Interviewer: The binder covers a short helix on a bacterial NlpC/P60 domain-containing protein, along with neighbouring strands and loops. It is an antibody Fv, numbered sequentially along each chain.

The target is: MKIKLDDLIGLPFIDGGRDPAVGFDCWGLSSEVFRRYGIELPDYKISCEDASRISNQIDAQKPYWQKCEGEIPVPALVVIRFAVYCDHTGVYIGQGRFIHTRKEVGVNIDRMDHPAWAKRIEGFYVPGVTRQ

The starting design is: VH: QVQLVQSGAEVKKPGASVKVSCKASGYTFTRYLINWMRQAPGQGLEWMGWINPSTGMLKYADKFQGRVTFTLDTSISTAYMELSRLRSDDTAVYYCAREPKETLSLDYWGQGTLVTVSS VL: DVVMTQSPLSLPVTLGQPASISCRSSQSLVFPIFGTLLHWYLQKPGQSPQLLIYKVSNRYSGVPDRFSGSGSGTDFTLKISRVEAEDVGVYYCMQSYSTQDTFGQGTKLEIK

The predicted pose of the binder on its target:
Amino acid sequence: MKIKLDDLIGLPFIDGGRDPAVGFDCWGLSSEVFRRYGIELPDYKISCEDASRISNQIDAQKPYWQKCEGEIPVPALVVIRFAVYCDHTGVYIGQGRFIHTRKEVGVNIDRMDHPAWAKRIEGFYVPGVTRQ
Amino acid sequence: QVQLVQSGAEVKKPGASVKVSCKASGYTFTRYLINWMRQAPGQGLEWMGWINPSTGMLKYADKFQGRVTFTLDTSISTAYMELSRLRSDDTAVYYCAREPKETLSLDYWGQGTLVTVSS
Amino acid sequence: DVVMTQSPLSLPVTLGQPASISCRSSQSLVFPIFGTLLHWYLQKPGQSPQLLIYKVSNRYSGVPDRFSGSGSGTDFTLKISRVEAEDVGVYYCMQSYSTQDTFGQGTKLEIK
Repeated sequence: MKIKLDDLIGLPFIDGGRDPAVGFDCWGLSSEVFRRYGIELPDYKISCEDASRISNQIDAQKPYWQKCEGEIPVPALVVIRFAVYCDHTGVYIGQGRFIHTRKEVGVNIDRMDHPAWAKRIEGFYVPGVTRQ
Repeated sequence: QVQLVQSGAEVKKPGASVKVSCKASGYTFTRYLINWMRQAPGQGLEWMGWINPSTGMLKYADKFQGRVTFTLDTSISTAYMELSRLRSDDTAVYYCAREPKETLSLDYWGQGTLVTVSS
Repeated sequence: DVVMTQSPLSLPVTLGQPASISCRSSQSLVFPIFGTLLHWYLQKPGQSPQLLIYKVSNRYSGVPDRFSGSGSGTDFTLKISRVEAEDVGVYYCMQSYSTQDTFGQGTKLEIK
């Protein structure tokens, strides 16, 4: 099954945005991309502007999030450091590409092997197995 | 307090290899890149490459590609640089430095390691 | 490769007078998301280099306010408003924009 993401490209950044009809923040976009791959993510109330760090939230949820230690599966969460108090998320979509959204840019695809991105990556994460 | 402490001076013959260590303390090792530079006597700074301890991603300067290897031991917060097939013009002080992902500048430097290559 | 060209290479200055060091890059250092990736370092005699200015104009913690950076795109300047004896050393600009990071040749500042 082919996963279509083209309709997301160019959608505006909206703080707290969760709706593909209007726009997303970084977590909202990541959640929507995972949902299209059939995976539901928790809705963390995280904002880069509120000095919350996504990596700290990932660490707090360790049993759920597994850090990739080699080959990166699709989809995988990419955690990127933009500022001291602002972590950023995107989604690895294969072939060295990730999809993400940023304020004043909107949703776009970048390459993870570009030095500016490669240097800023904290890690790649996948959801763990659901338990009853 | 942030500190990068490098291994001691080395004297090598041409054709040998050298491995310089850089032990980090006072910060979370995996949250910052490590860069390597060198400085030949009386010369300017020369960039050798970087390594990202959180992912293992790295980049070597083109000049050193094929002769340099960066490795890590994250359990002891230590980075290593190995330079092989040494020549007399590899005589230099070798530095490690920390690079914050937010600024991509080199905010803390090790004390330097003099490597002398002589026959 | 991005070539970083500093001028002057030697800068004798009278104590208390201003100093200015130029750095030019062979291509733009502007990365739209992360800003302009041009940094300044000072290497005092017998010491490791130390960060002075990051991303053109941001003074690193503990750097005196007599140091300032400016510029855009390809032309950058480090200024010292009033040179003190402790400012003696070699000043380097550096870019971290490219896949190959590069330093300028250095500017040796001396008290005359």

What is that surface like?

Designer: The target helix runs from Pro115 through Ala116, Trp117, Ala118 and Lys119 to Arg120. Nearby strands add Lys67, Arg81, Phe82, Arg102 and Glu122, so the patch mixes nonpolar surface with mostly positive charge. All structures and binding effects here are predicted, not measured.

Interviewer: Heavy-chain Leu33 rests against target Lys119. What is expected of L33N relative to the start?

Designer: Binding is likely improved, making this the best design so far. Asn33 hydrogen-bonds to the Lys119 backbone, and heavy-chain Ser54 gains a bond to the backbone of target Glu122. A small polar side chain seems to suit this accessible main chain.

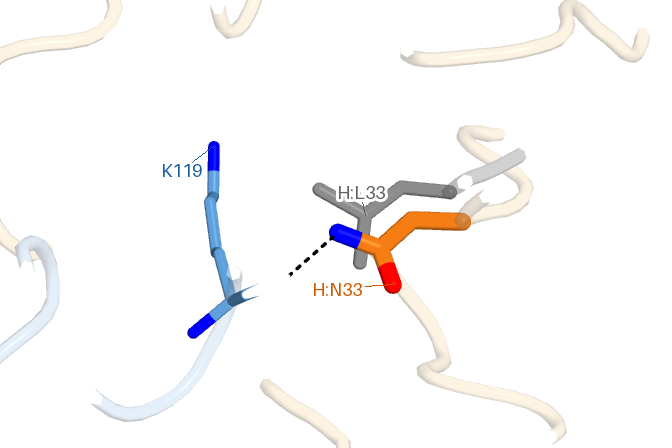
Heavy-chain L33N beside target Lys119, with the old side chain gray, the new one orange and the target blue. These views use one predicted model apiece and draw its polar contacts as dashes; only those that persist from model to model count as bonds in the text.

Interviewer: If heavy-chain N33Y replaces that backbone-bonding asparagine, would binding suffer?

Designer: Yes, the prediction is that it suffers badly, so Asn33 stays. No reliable bound arrangement emerges, which leaves the cause uncertain, but tyrosine may be too large to fit against the helix.

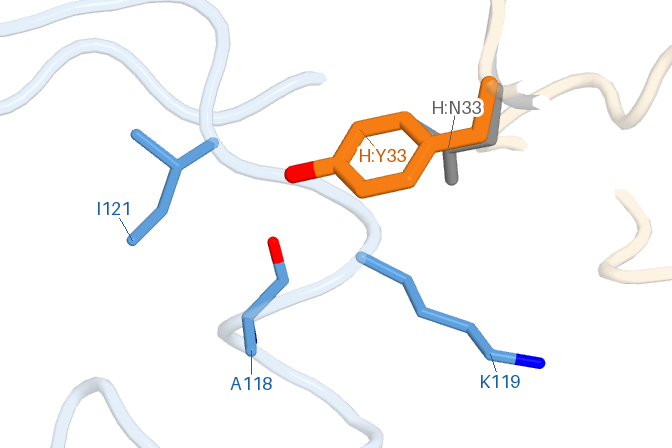
Heavy-chain N33Y laid onto the earlier design's pose, with target Ala118, Lys119 and Ile121.

Interviewer: Light-chain Val30 has no consistent target contact, while light-chain Ile33 leans on target Arg102. Is binding preserved with V30F and I33T?

Designer: Preserved and improved in the model, and both carry forward. Thr33 hydrogen-bonds to Arg102 and meets target Phe82, and the light-chain Pro32 backbone also bonds to Arg102. Phe30 makes no lasting contact. The new hydrogen bonds are a plausible cause, though neither substitution is tested alone.

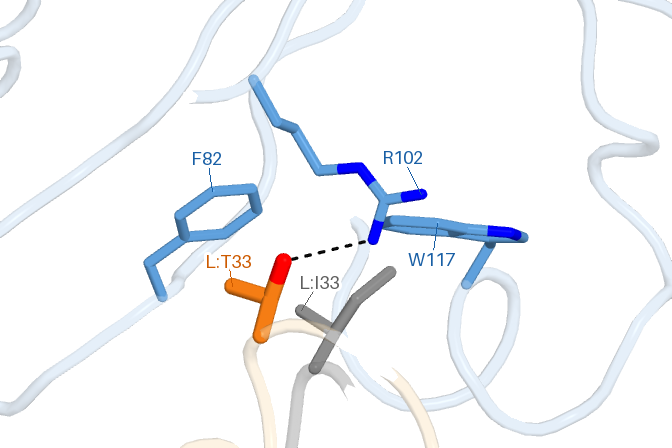
Light-chain I33T with target Phe82, Arg102 and Trp117.

Interviewer: Heavy-chain Trp50 lies against target Ala118 and Lys119. Would you expect W50Q to destabilise the complex?

Designer: Yes, it is likely far less stable than the best design so far, and Trp50 stays. The mutant cannot be placed on the target with confidence. Presumably glutamine cannot replace the broad ring that covers the alanine and the lysine's stem.

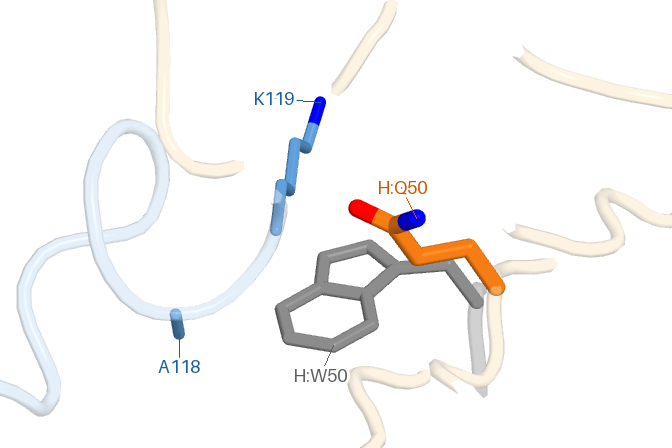
Heavy-chain W50Q with target Ala118 and Lys119.

Interviewer: Heavy-chain Arg31 sits near the like charge of target Arg81. Heavy-chain Ser54 bonds through its backbone to target Lys67, and also to the backbones of target Ile121 and Glu122. Is binding impaired by R31K with S54K?

Designer: Yes, predicted binding is impaired, and neither is kept. Lys31 still faces Arg81. Lys54 touches Glu122, but loses the serine's hydrogen bonds and brings positive charge near Lys67. That looks the likelier cost, although the pair cannot be separated.

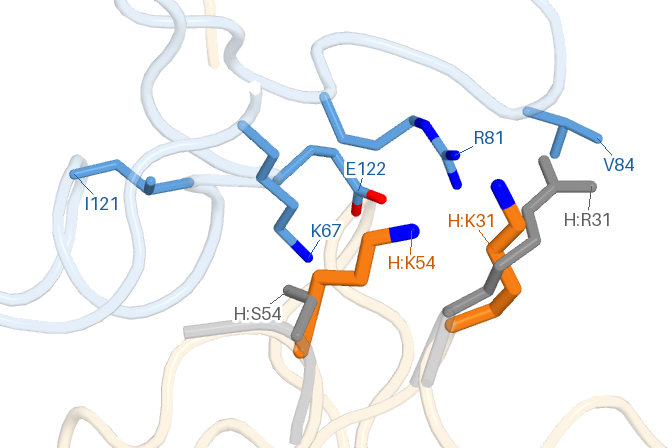
Heavy-chain R31K and S54K with target Lys67, Arg81, Ile121 and Glu122.

Interviewer: Heavy-chain Glu102 forms a salt bridge with target Arg81 and contacts target Ala83 and Val84. How does E102F compare with the best design so far?

Designer: It is likely comparable, so Glu102 remains. Phenylalanine gives up Arg81 but keeps Ala83 and Val84, where nonpolar contact may offset the missing salt bridge.

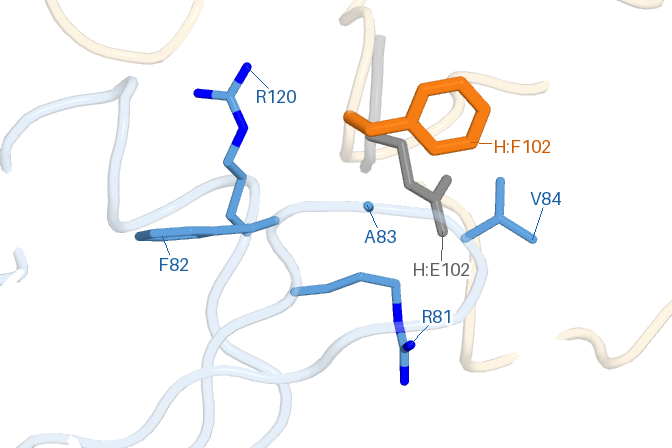
Heavy-chain E102F with target Arg81, Ala83 and Val84.

Interviewer: Heavy-chain Leu104 nestles against target Lys119 and Arg120, and light-chain Asp101 makes a salt bridge to that lysine. Would binding suffer with heavy-chain L104G and light-chain D101G?

Designer: Yes, it is expected to suffer, and both are dropped. Gly104 only grazes Arg120, and Gly101 has no stable contact. Lost packing, lost charge pairing and floppier loops could all contribute.

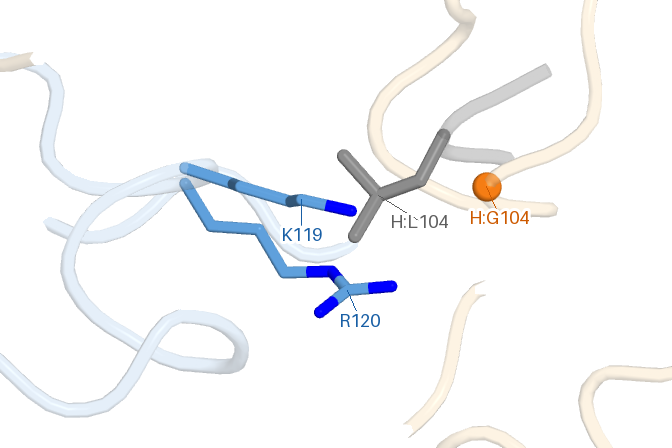
Heavy-chain L104G with target Lys119 and Arg120.

Interviewer: Light-chain Phe31 covers target His114, Ala116 and Trp117. Is binding preserved in the F31N mutant?

Designer: No, modelled binding is sharply reduced, so Phe31 stays. Asparagine hardly reaches Ala116, and the bond from light-chain Pro32 to target Arg102 disappears. The ring probably both covers this end of the helix and steadies its own loop.

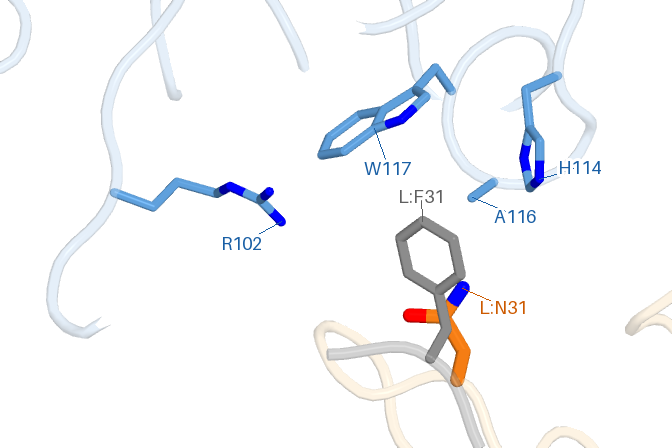
Light-chain F31N with target Arg102, His114, Ala116 and Trp117.

Interviewer: Heavy-chain Gly56 makes no regular target contact, whereas heavy-chain Glu99 touches target Lys119 and forms a salt bridge with it. Would G56R with E99Q destabilise the complex?

Designer: No, the complex is likely stabilised, and this becomes the best design so far. Neither new residue holds a target contact. The light-chain Ser96 backbone gains a hydrogen bond to Lys119, while heavy-chain Met57 loses touch with target Ile121. Perhaps the lysine, still paired with light-chain Asp101, needs no further acid, but the contacts do not clearly explain the gain or assign it to either substitution.

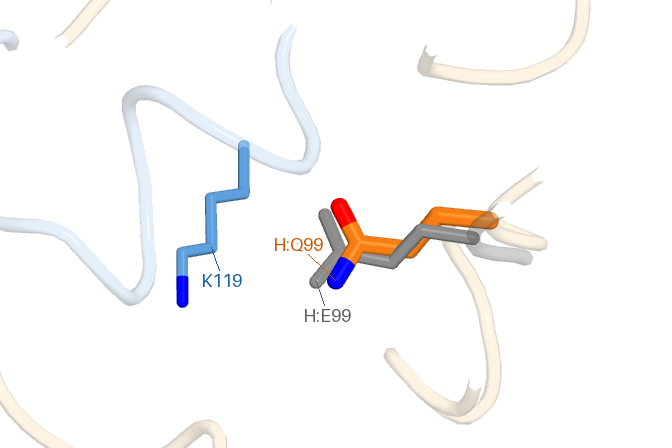
Heavy-chain E99Q with target Lys119.

Interviewer: Light-chain Leu37 just brushes target Arg120. What is the expected outcome of L37F?

Designer: Binding is likely impaired relative to the best design so far, so Leu37 remains. Phenylalanine makes fuller contact with Arg120, yet heavy-chain Ser54 no longer rests against target Glu122. The added bulk may shift the fit elsewhere.

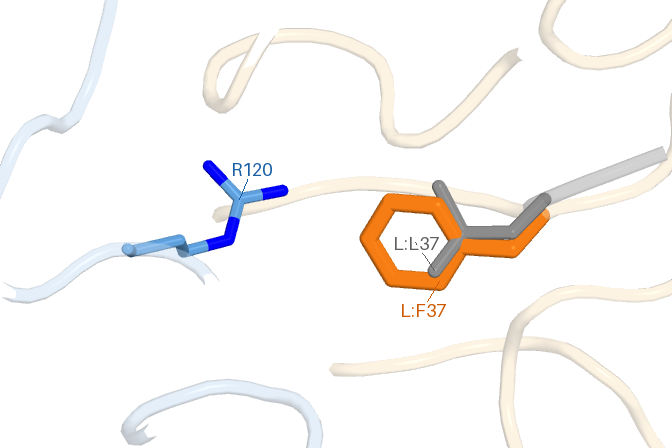
Light-chain L37F with target Arg120.

Interviewer: Heavy-chain Met57 reaches target Met112, Ala118 and Phe124. Would binding suffer with M57V?

Designer: No, it is predicted to hold steady, and Met57 is retained. Valine keeps only a glancing contact with Ala118, which suggests that the methionine's longer reach adds little overall.

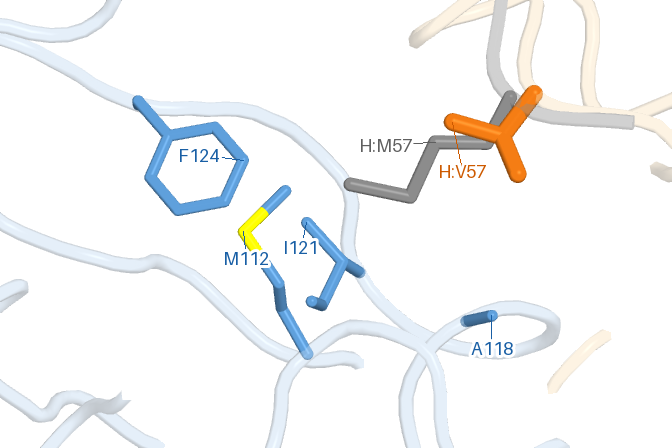
Heavy-chain M57V with target Met112, Ala118, Ile121 and Phe124.

Interviewer: Light-chain Phe34 sits against target Phe82, Trp117 and Arg120, and light-chain Leu37 skims that arginine. Is binding preserved with F34W and L37Q?

Designer: No, computed binding is reduced, and neither carries forward. Trp34 adds target Ala116 to the old contacts, Gln37 still skims Arg120, and the heavy-chain Glu102 backbone gains a bond to Arg120. However, heavy-chain Asn52 and Ser54 lose their respective bonds to the target backbone at Ala118 and Ile121, and Ser54 loses its packing against Glu122. As with L37F, a local gain may disturb the other chain's fit.

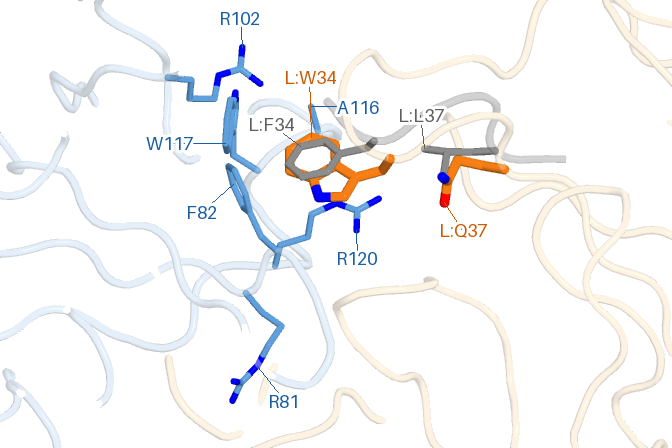
Light-chain F34W and L37Q with target Phe82, Ala116, Trp117 and Arg120.

Interviewer: Heavy-chain Trp50 covers target Ala118 and Lys119, and light-chain Thr99 touches target Pro115. Would heavy-chain W50E with light-chain T99F destabilise the complex?

Designer: Yes, it is likely destabilised, and both are set aside. Glu50 contacts Lys119 and forms a salt bridge with it but leaves Ala118, while Phe99 stays on Pro115. Heavy-chain Ser54 and Met57 lose packing against target Glu122 and Phe124, respectively. Taken with W50Q, this suggests that a polar side chain is a poor replacement for the ring, though T99F may contribute.

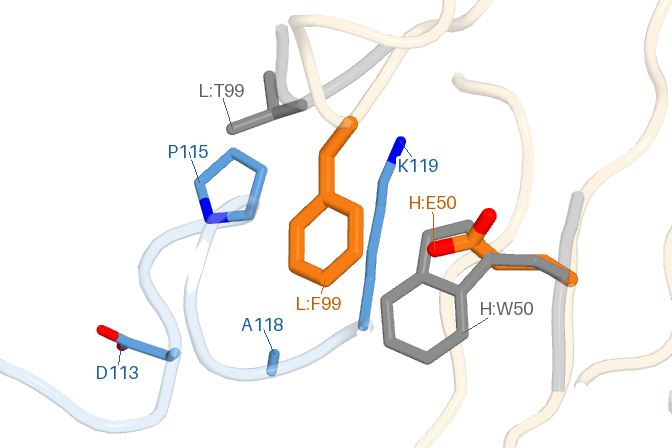
Heavy-chain W50E and light-chain T99F with target Pro115, Ala118 and Lys119.

Interviewer: Heavy-chain Asn52 hydrogen-bonds to the backbones of target Ala118 and Ile121, and the light-chain Ser96 backbone bonds to target Lys119. Is binding impaired by heavy-chain N52D with light-chain S96V?

Designer: Yes, it is predicted to be severely impaired, and neither is kept. Asp52 scarcely meets Ile121, and Val96 only brushes Lys119. Heavy-chain Ser54 loses its Ile121 bond and Glu122 packing and bonds differently to target Lys67, although the heavy-chain Glu102 backbone gains a bond to target Arg120. Aspartate lacks the amide that donates hydrogen bonds to backbone carbonyls, and valine may crowd its loop, so either could be responsible.

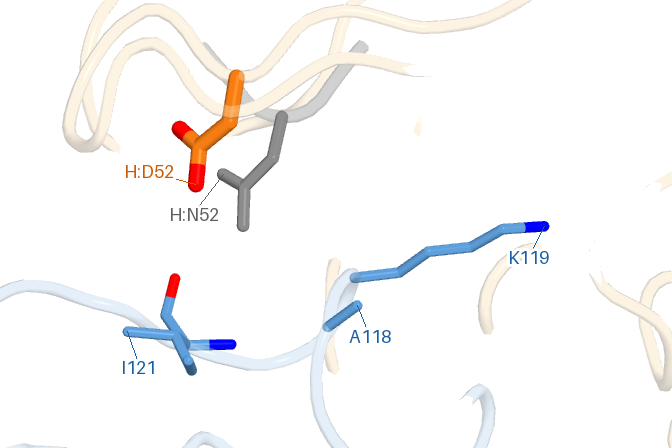
Heavy-chain N52D with target Ala118, Lys119 and Ile121.

Interviewer: Which design ranks highest overall?

Designer: The one with heavy-chain L33N, G56R and E99Q and light-chain V30F and I33T. Its predicted binding is far better than the start's, and its interface is modelled with confidence.

Its sequence is: VH: QVQLVQSGAEVKKPGASVKVSCKASGYTFTRYNINWMRQAPGQGLEWMGWINPSTRMLKYADKFQGRVTFTLDTSISTAYMELSRLRSDDTAVYYCARQPKETLSLDYWGQGTLVTVSS VL: DVVMTQSPLSLPVTLGQPASISCRSSQSLFFPTFGTLLHWYLQKPGQSPQLLIYKVSNRYSGVPDRFSGSGSGTDFTLKISRVEAEDVGVYYCMQSYSTQDTFGQGTKLEIK

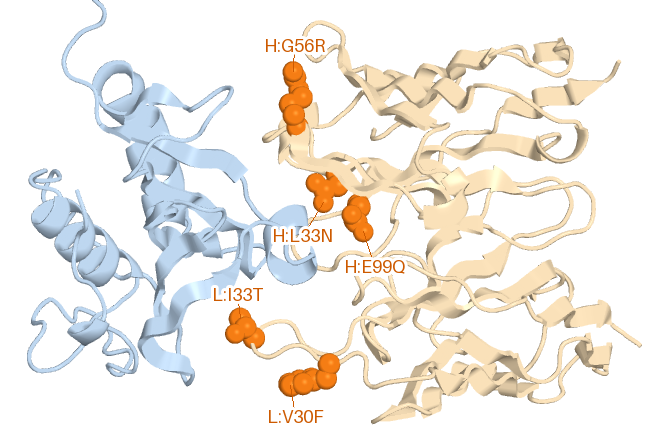
The whole final complex, with the target pale blue, the binder pale orange and the side chains that differ from the start as orange spheres.

Interviewer: What does this target want from a binder?

Designer: The predictions favor small, neutral hydrogen-bonding side chains facing the target backbone from Ala118 to Glu122, namely heavy-chain Asn33, Asn52 and Ser54. They favor aromatic cover over the helix, most clearly from heavy-chain Trp50 and light-chain Phe31, with support from light-chain Phe34 and heavy-chain Leu104. On the evidence of paired substitutions, target Arg102 suits a polar partner such as light-chain Thr33, and target Lys119 suits light-chain Asp101 plus the Ser96 backbone. Heavy-chain positions 57 and 102 look more forgiving.

They disfavor bulky rings at heavy-chain 33 and light-chain 37, and polar replacements for the rings at heavy-chain 50 and light-chain 31. Charges at heavy-chain 52 and 54 are probably best avoided, as is any extra contact that comes at the cost of hydrogen bonds to the target's backbone.